User: The target is the bacterial Pleckstrin homology domain-containing protein from Ruthenibacterium lactatiformans.

Target sequence: MPYTEITGVEWRDVFDKGSRTWGTGTGKISSGTFTNDEFGAYRLYLHNRVRCAVVVRHGADETTVFNGETEEKTKEVYEELASRAKT

Starting antibody Fv: VH: QVQLVQSGAEVKKPGSSVKVSCKASGGSSSLYSISWVRQAPGQGLEWMGGITLLFGEANYAQKFQGRVTITADESTSTAYMELSSLRSEDTAVYYCARTNNFLKYFGIRYVEDDDIWGQGTTVTVSS VL: QSALTQPASVSASPGQSITISCTGTSSYDLGKGLVSWYQQHPGKAPKLLIFDGRPPSSGVSHRFSGSKSGNTASLTISGLQAEDEADYYCSSFSGSYHEVFGTGTKVTVL

The two are predicted to dock like this:
Amino acid sequence: MPYTEITGVEWRDVFDKGSRTWGTGTGKISSGTFTNDEFGAYRLYLHNRVRCAVVVRHGADETTVFNGETEEKTKEVYEELASRAKT
Amino acid sequence: QVQLVQSGAEVKKPGSSVKVSCKASGGSSSLYSISWVRQAPGQGLEWMGGITLLFGEANYAQKFQGRVTITADESTSTAYMELSSLRSEDTAVYYCARTNNFLKYFGIRYVEDDDIWGQGTTVTVSS
Amino acid sequence: QSALTQPASVSASPGQSITISCTGTSSYDLGKGLVSWYQQHPGKAPKLLIFDGRPPSSGVSHRFSGSKSGNTASLTISGLQAEDEADYYCSSFSGSYHEVFGTGTKVTVL
Repeated sequence: MPYTEITGVEWRDVFDKGSRTWGTGTGKISSGTFTNDEFGAYRLYLHNRVRCAVVVRHGADETTVFNGETEEKTKEVYEELASRAKT
Repeated sequence: QVQLVQSGAEVKKPGSSVKVSCKASGGSSSLYSISWVRQAPGQGLEWMGGITLLFGEANYAQKFQGRVTITADESTSTAYMELSSLRSEDTAVYYCARTNNFLKYFGIRYVEDDDIWGQGTTVTVSS
Repeated sequence: QSALTQPASVSASPGQSITISCTGTSSYDLGKGLVSWYQQHPGKAPKLLIFDGRPPSSGVSHRFSGSKSGNTASLTISGLQAEDEADYYCSSFSGSYHEVFGTGTKVTVL
């Protein structure tokens, strides 16, 4: 899969991941390809106990959603990516 | 701007352990991973493992599983690699590198940042 | 054990172009990986030259270019100069957060 440029970065206090269509899940981690009402198909990596998430739009219409092991780390990464995406 | 400064050279006996530090100047960010790569004399680059700061989790090459431990102390912006049960074959230069492997996993290009490498730490294992 | 194979050495005269190949093995499908290229001068840490076929910053000469076709990636050095004499490594990022390096290529400028 070719690498694509960031086109948008958004913060979510709470994120509804929808249903997994491909990938793996554990009690602690949800990852792979998911589908939800907001994005349709998208890529995900979430620590299940962390409610917040970062949404990255990239390429023509790709969406990737992730969080870290804590909200604090997740927010730190959001702020860095968001600042870079604005130029 | 950001530099990675590694601890100094070490001479070790077989069977012992070594712990190499890698300090990031200019601040740390959970966006990045710290990878450890070694190079034996006259040989190529060999990835040992890395730690993704956002997750606080390390991943190891199969060859080193069980002998290597990679950790990070975010309060001091320092990563560590400890290699145990040293053998003469572990004589090498050990590098740390700051990478955006987390974003690479998702195919997200982050072209503003180059990989940043430490200066290397020579570890010699001899009797 | 490297999952990526490179020629051990390549040599050419100043001003010529060379191409260094990087081929996946039966244990690693390079066609699904993103390929990076590193330059290493003696006694120095590696330096990233090419990421996803393009330079990572404006600090890398346009003489370096990368491409990938099927299970083989290539680094091309145009207009070879004395300072290009170094070791070159490809690498690819595994989907399990593992990185693999190629076997390395020594470039000699004649």

Expert: All the structures and binding outcomes here are computed predictions, and none has been measured.

User: Numbering each chain sequentially, what does heavy F106P do?

Expert: This mutant is predicted to bind far more weakly than the start. In CDR-H3, heavy F106 rests against target R43, Y45 and T64, and its backbone hydrogen-bonds to R43. Proline keeps no stable contact, and the bond from heavy Y105 to target R43 and the salt bridge from heavy R109 to target E5 also go. Proline probably both removes a useful ring and distorts the loop.

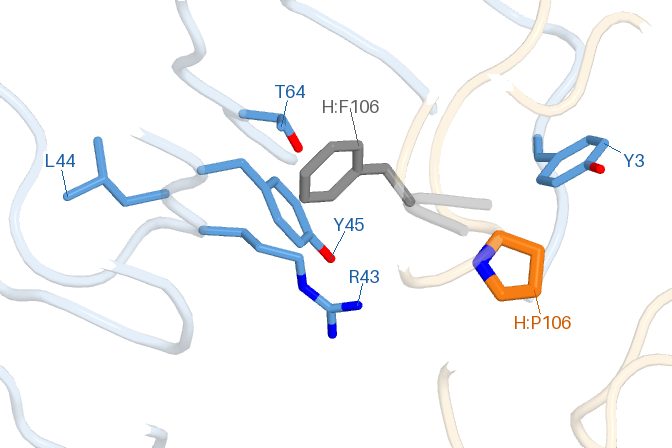
Heavy F106P near target R43, Y45 and T64, with the old side chain gray, the new one orange and target residues blue. Throughout, dashed lines are the polar contacts of just the one model drawn; only those that persist from model to model count as bonds in the text.

User: What about heavy L54N with light L34W?

Expert: Predicted binding is far weaker than for the start. Heavy L54 in CDR-H2 nestles among target F66, N67, G68, K73 and V77, while light L34 touches target Y3. The mutant cannot be placed reliably on the target, so its contacts are unknown. Either a polar asparagine in a partly hydrophobic site or the bulky tryptophan could be responsible.

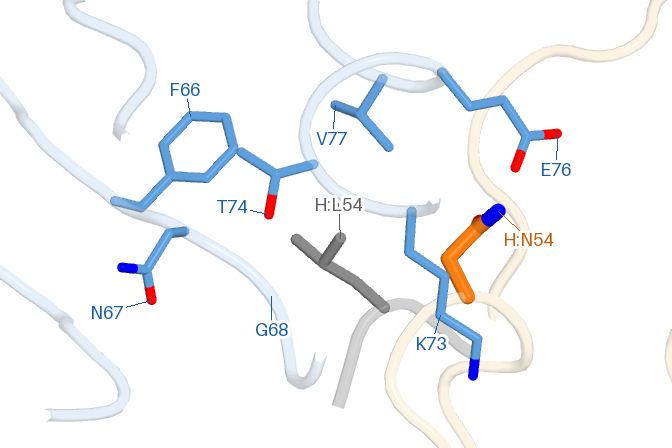
Heavy L54N, overlaid on the earlier design's pose, near target F66, K73 and V77.

User: And light Y97F?

Expert: It is predicted to bind more tightly and becomes the running best. The mutation removes a hydroxyl in CDR-L3, but neither residue makes a lasting contact with the target, so the contacts do not explain the gain.

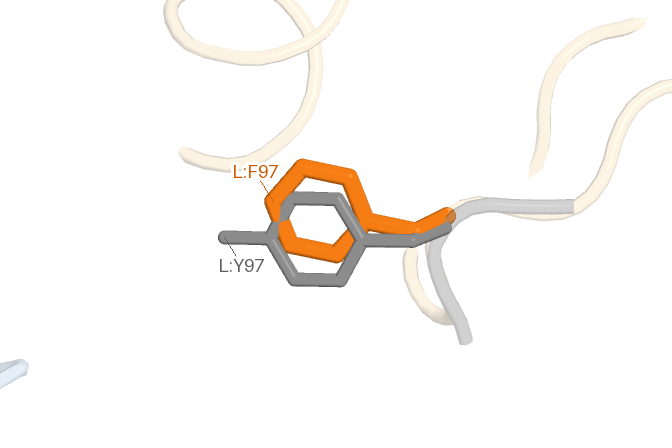
Light Y97F, with no target residue close enough to draw.

User: How do heavy S30D and E112Y fare together?

Expert: The pair is predicted to bind more weakly than the running best. Heavy S30 in CDR-H1 hydrogen-bonds to target E76, whereas aspartate puts a negative charge beside that glutamate. Heavy E112Y gives up a salt bridge to target R84, although heavy D113 forms one instead. Backbone bonds from heavy G107 and R109 to target T4 also disappear. Repulsion is plausible, but neither mutation is tested alone.

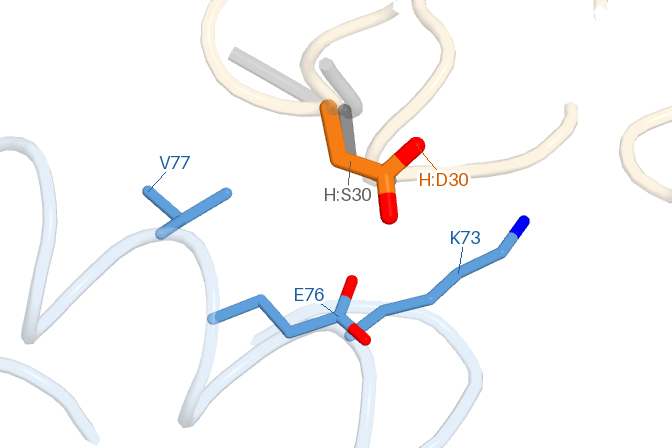
Heavy S30D beside target K73, E76 and V77.

User: What happens with heavy L54F?

Expert: Predicted binding is weaker. The ring occupies much the same site as leucine but loses the backbone hydrogen bond to target E69. Heavy L31 also parts from target V77, and heavy I108 from target V56. Phenylalanine is still hydrophobic, so its size or shape is the likely problem.

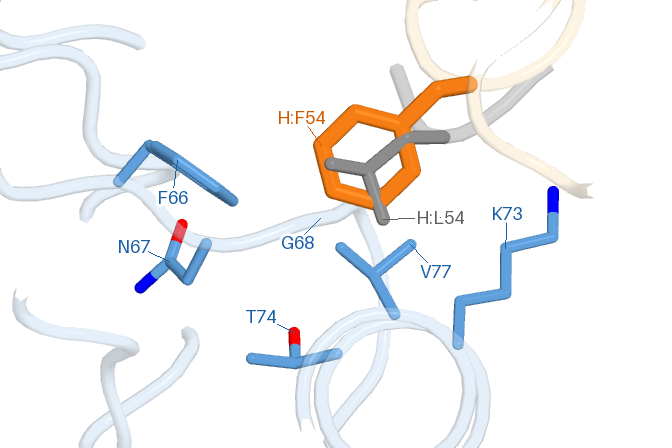
Heavy L54F among target F66, G68, K73 and V77.

User: And heavy L103E?

Expert: By the model, this mutant is less likely to bind. Heavy L103 in CDR-H3 only grazes target L81, and glutamate only grazes target Y3. Elsewhere, heavy S30 loses a hydrogen bond to target E76, and heavy E112 its salt bridge to target R84. A charge near the hydrophobic surface may unsettle the fit.

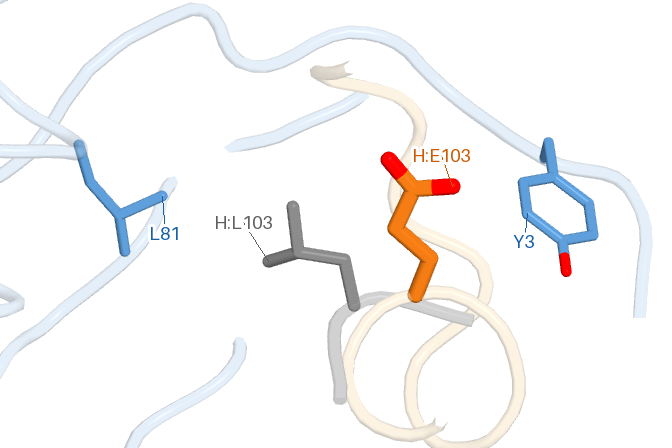
Heavy L103E near target Y3 and L81.

User: What do heavy G107F and Y110L do?

Expert: Predicted binding is stronger, and both join light Y97F in the running best. Heavy F107 keeps glycine's backbone bond to target T4 and lays its ring against target M1 and Y3. Heavy L110 touches target L81 and R84, as tyrosine does. New hydrogen bonds include heavy Y32 to target R84 and heavy I108 to target Y3, while salt bridges to target E5 and R84 go. The added packing may help, but the credit belongs to the pair.

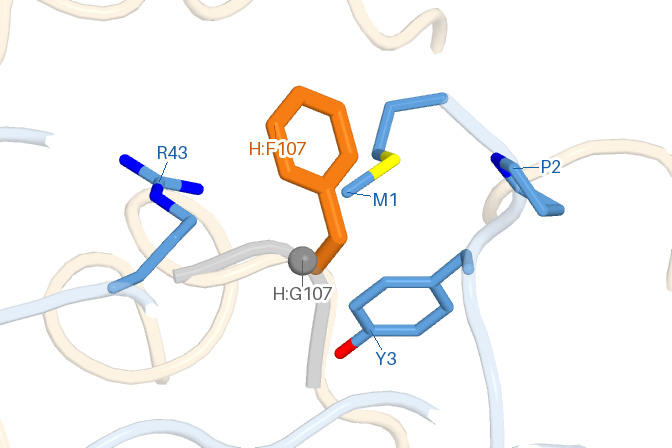
Heavy G107F beside target M1, P2 and Y3.

User: How about heavy F55W with R109N?

Expert: This mutant is predicted to bind more weakly than the new running best. Tryptophan keeps the contacts with target Y45 and H47 and adds a hydrogen bond to the backbone of target N67. Asparagine bonds to target T4 and E5 but lacks arginine's contact with target Y3. Heavy I108 also loses its bond to Y3, and heavy Y105 leaves target Y45. The new bonds apparently do not repay those losses.

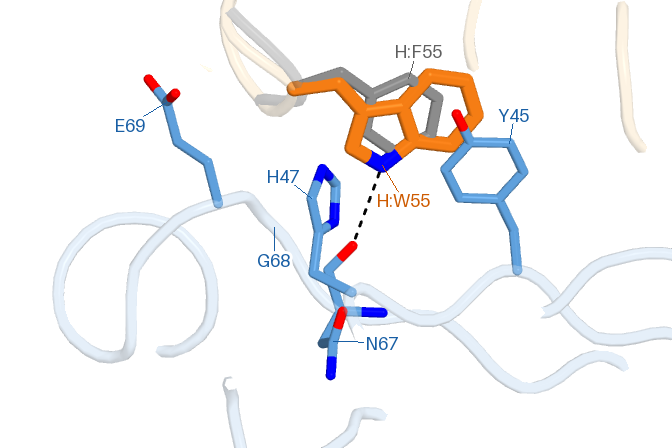
Heavy F55W near target Y45, H47 and N67.

User: And heavy S30L with R109K?

Expert: Binding is predicted to weaken. Leucine lies against target K73, E76 and V77 but loses serine's hydrogen bonds to E76. Lysine preserves arginine's contacts along target Y3, T4 and E5. That makes the loss of serine the likelier cause, though the two effects are not separated.

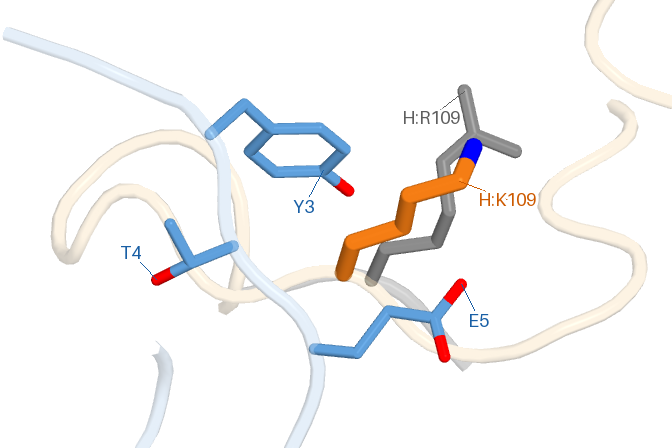
Heavy R109K alongside target Y3, T4 and E5.

User: What does heavy L110I do?

Expert: Predicted binding is about the same, so leucine stays. Isoleucine holds the contact with target R84 and drops the one with target L81, suggesting some tolerance for different hydrophobic shapes here.

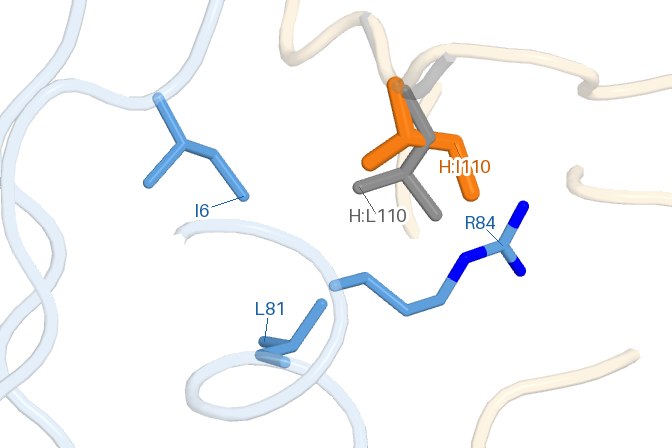
Heavy L110I near target I6, L81 and R84.

User: What about heavy L53F with R109G?

Expert: The model makes this mutant less likely to bind. Heavy position 53 keeps its backbone bond to target K73. Glycine at heavy 109, however, loses the packing against target Y3 and E5 and the backbone bond to target T4, and neighboring CDR-H3 residues lose contacts too. A more flexible loop could explain this, though heavy L53F may contribute.

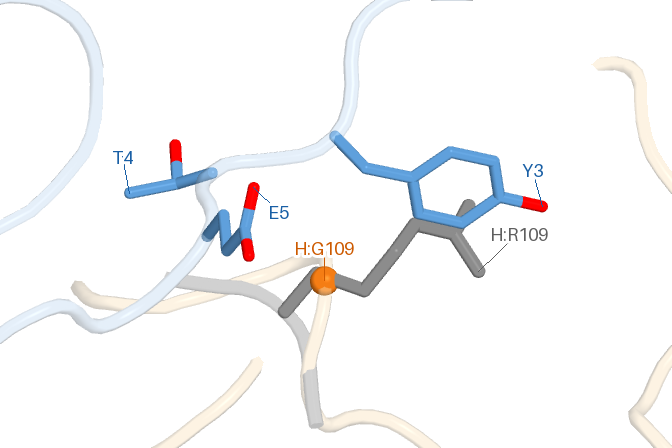
Heavy R109G alongside target Y3, T4 and E5.

User: And light L34I?

Expert: Predicted binding is essentially unchanged, and the mutation is not kept. Isoleucine in CDR-L1 loses leucine's contact with target Y3, and heavy D113 loses a hydrogen bond to the same tyrosine. Those contacts appear dispensable.

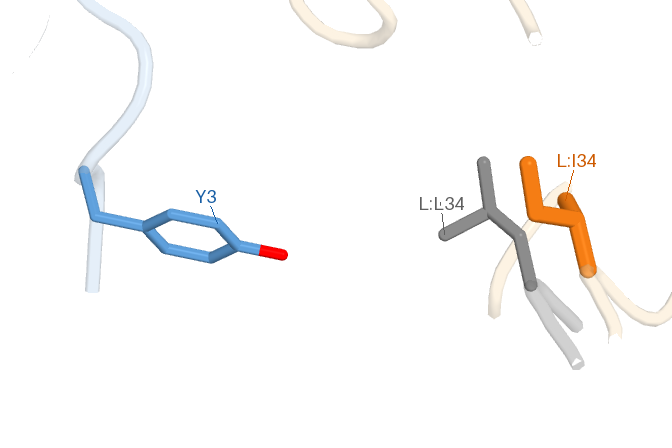
Light L34I near target Y3.

User: How do heavy F55W and I108K fare?

Expert: They are predicted to bind far more weakly. Tryptophan makes the same contacts as in the earlier F55W mutant. Heavy I108 sits against target I6, V56 and H58, with a backbone bond to target Y3, and lysine retains none of this. Heavy F107 also leaves target M1 and Y3. Putting a charge into a largely hydrophobic site is the probable cause, although it is not tested alone.

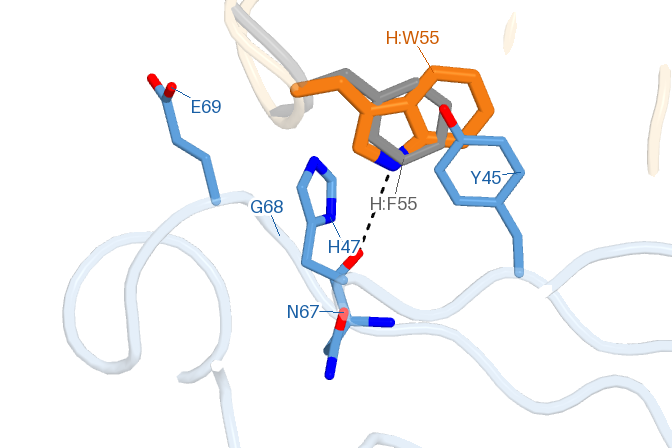
Heavy F55W with target Y45, H47 and N67.

User: What happens with heavy L110D?

Expert: Predicted binding is much weaker. Leucine leans on target L81 and R84, while aspartate merely brushes target T4 and R84, forming no salt bridge. Heavy Y105 and F106 lose contacts as well. Since isoleucine is tolerated, this position seems to need nonpolar bulk despite the nearby positive charge.

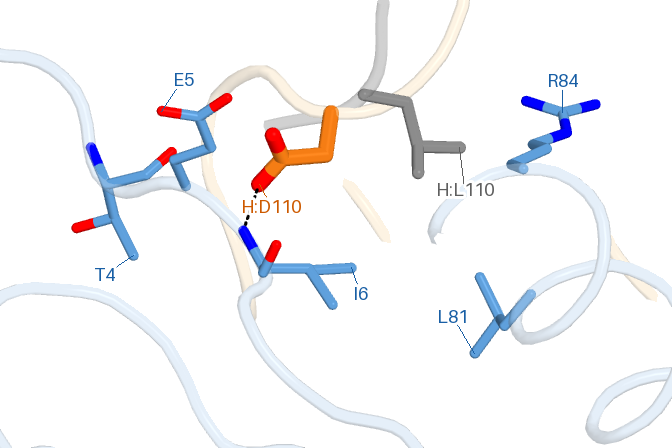
Heavy L110D near target T4, L81 and R84.

User: And heavy L53W?

Expert: It is predicted to bind more weakly. Both residues make the same backbone hydrogen bond to target K73, so the contacts offer no explanation.

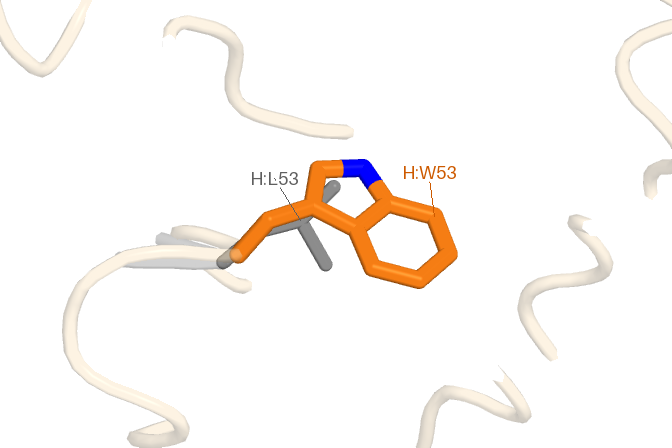
Heavy L53W, with no target residue near enough to show.

User: What does heavy L54F do on the current running best?

Expert: Here it is predicted to bind far more weakly. The backbone bond to target E69 again disappears, and the ring touches target T74 in place of K73. Heavy S30 and L53 also lose contacts with K73, and heavy L31 with target V77. The larger ring may displace both loops from the target helix, and a regained salt bridge from heavy R109 to target E5 does not compensate.

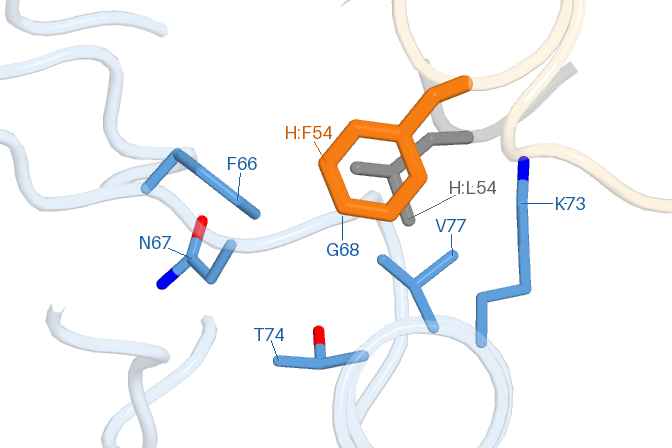
Heavy L54F among target F66, K73, T74 and V77.

User: How about heavy F102L?

Expert: This mutant is predicted to bind more tightly and becomes the running best. Phenylalanine in CDR-H3 presses against target F66, which leucine hardly reaches. The smaller side chain might ease crowding, but the contacts alone do not account for the gain.

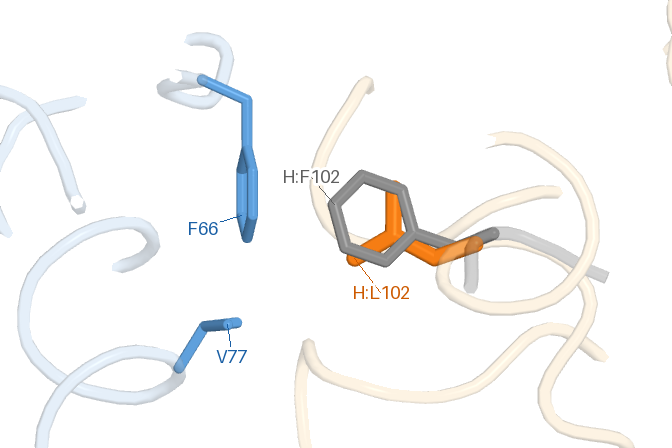
Heavy F102L near target F66 and V77.

User: And heavy Y32M?

Expert: By the model, it is far less likely to bind. Heavy Y32 in CDR-H1 hydrogen-bonds to target E80 and R84, whereas methionine has no hydroxyl and makes no persistent contact. Heavy S29 loses its bond to E80, and heavy S30 loses contacts with target K73 and E76. The tyrosine probably helps hold this loop against the helix.

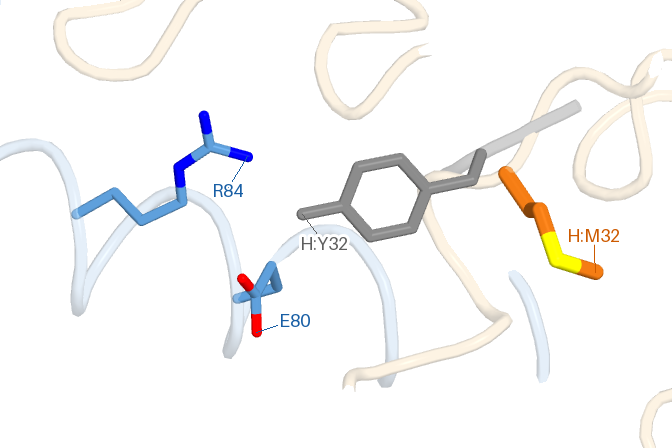
Heavy Y32M beside target E80 and R84.

User: Which design is best overall?

Expert: It carries heavy F102L, G107F and Y110L with light Y97F. It is predicted to bind far more tightly than the start, and its interface is modelled with confidence.

Its sequence is: VH: QVQLVQSGAEVKKPGSSVKVSCKASGGSSSLYSISWVRQAPGQGLEWMGGITLLFGEANYAQKFQGRVTITADESTSTAYMELSSLRSEDTAVYYCARTNNLLKYFFIRLVEDDDIWGQGTTVTVSS VL: QSALTQPASVSASPGQSITISCTGTSSYDLGKGLVSWYQQHPGKAPKLLIFDGRPPSSGVSHRFSGSKSGNTASLTISGLQAEDEADYYCSSFSGSFHEVFGTGTKVTVL

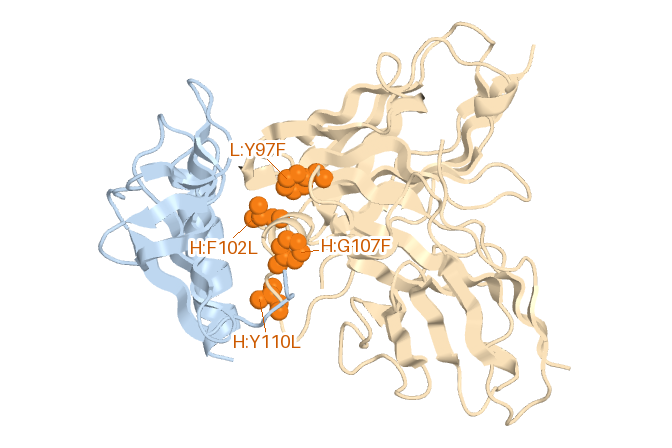
The whole final complex, with the target pale blue, the binder pale orange and side chains that differ from the start as orange spheres.

User: What does this target want from a binder?

Expert: The predictions favor an interface carried mainly by the heavy chain. In CDR-H3, they favor an aromatic ring at 106 against target R43, Y45 and T64, a hydrophobic residue at 108 against target I6, V56 and H58, and leucine or isoleucine at 110 near target R84. Phenylalanine at heavy 107, favored together with L110, covers the target's N-terminus. Heavy 107 and R109 bond to the backbone of target T4, and leucine is preferred to phenylalanine at heavy 102.

Along the target helix, the predictions favor leucine at heavy 54 and hydroxyl-bearing residues at heavy 30 and 32, which bond to target E76, E80 and R84. Phenylalanine at light 97 helps for no visible reason.

They argue against proline at heavy 106, charges at heavy 103, 108 or 110, and aromatic rings at heavy 53 or 54. Replacing heavy S30, F55 or R109 also looks unpromising, although that evidence, like the evidence for heavy 108, comes only from paired mutations.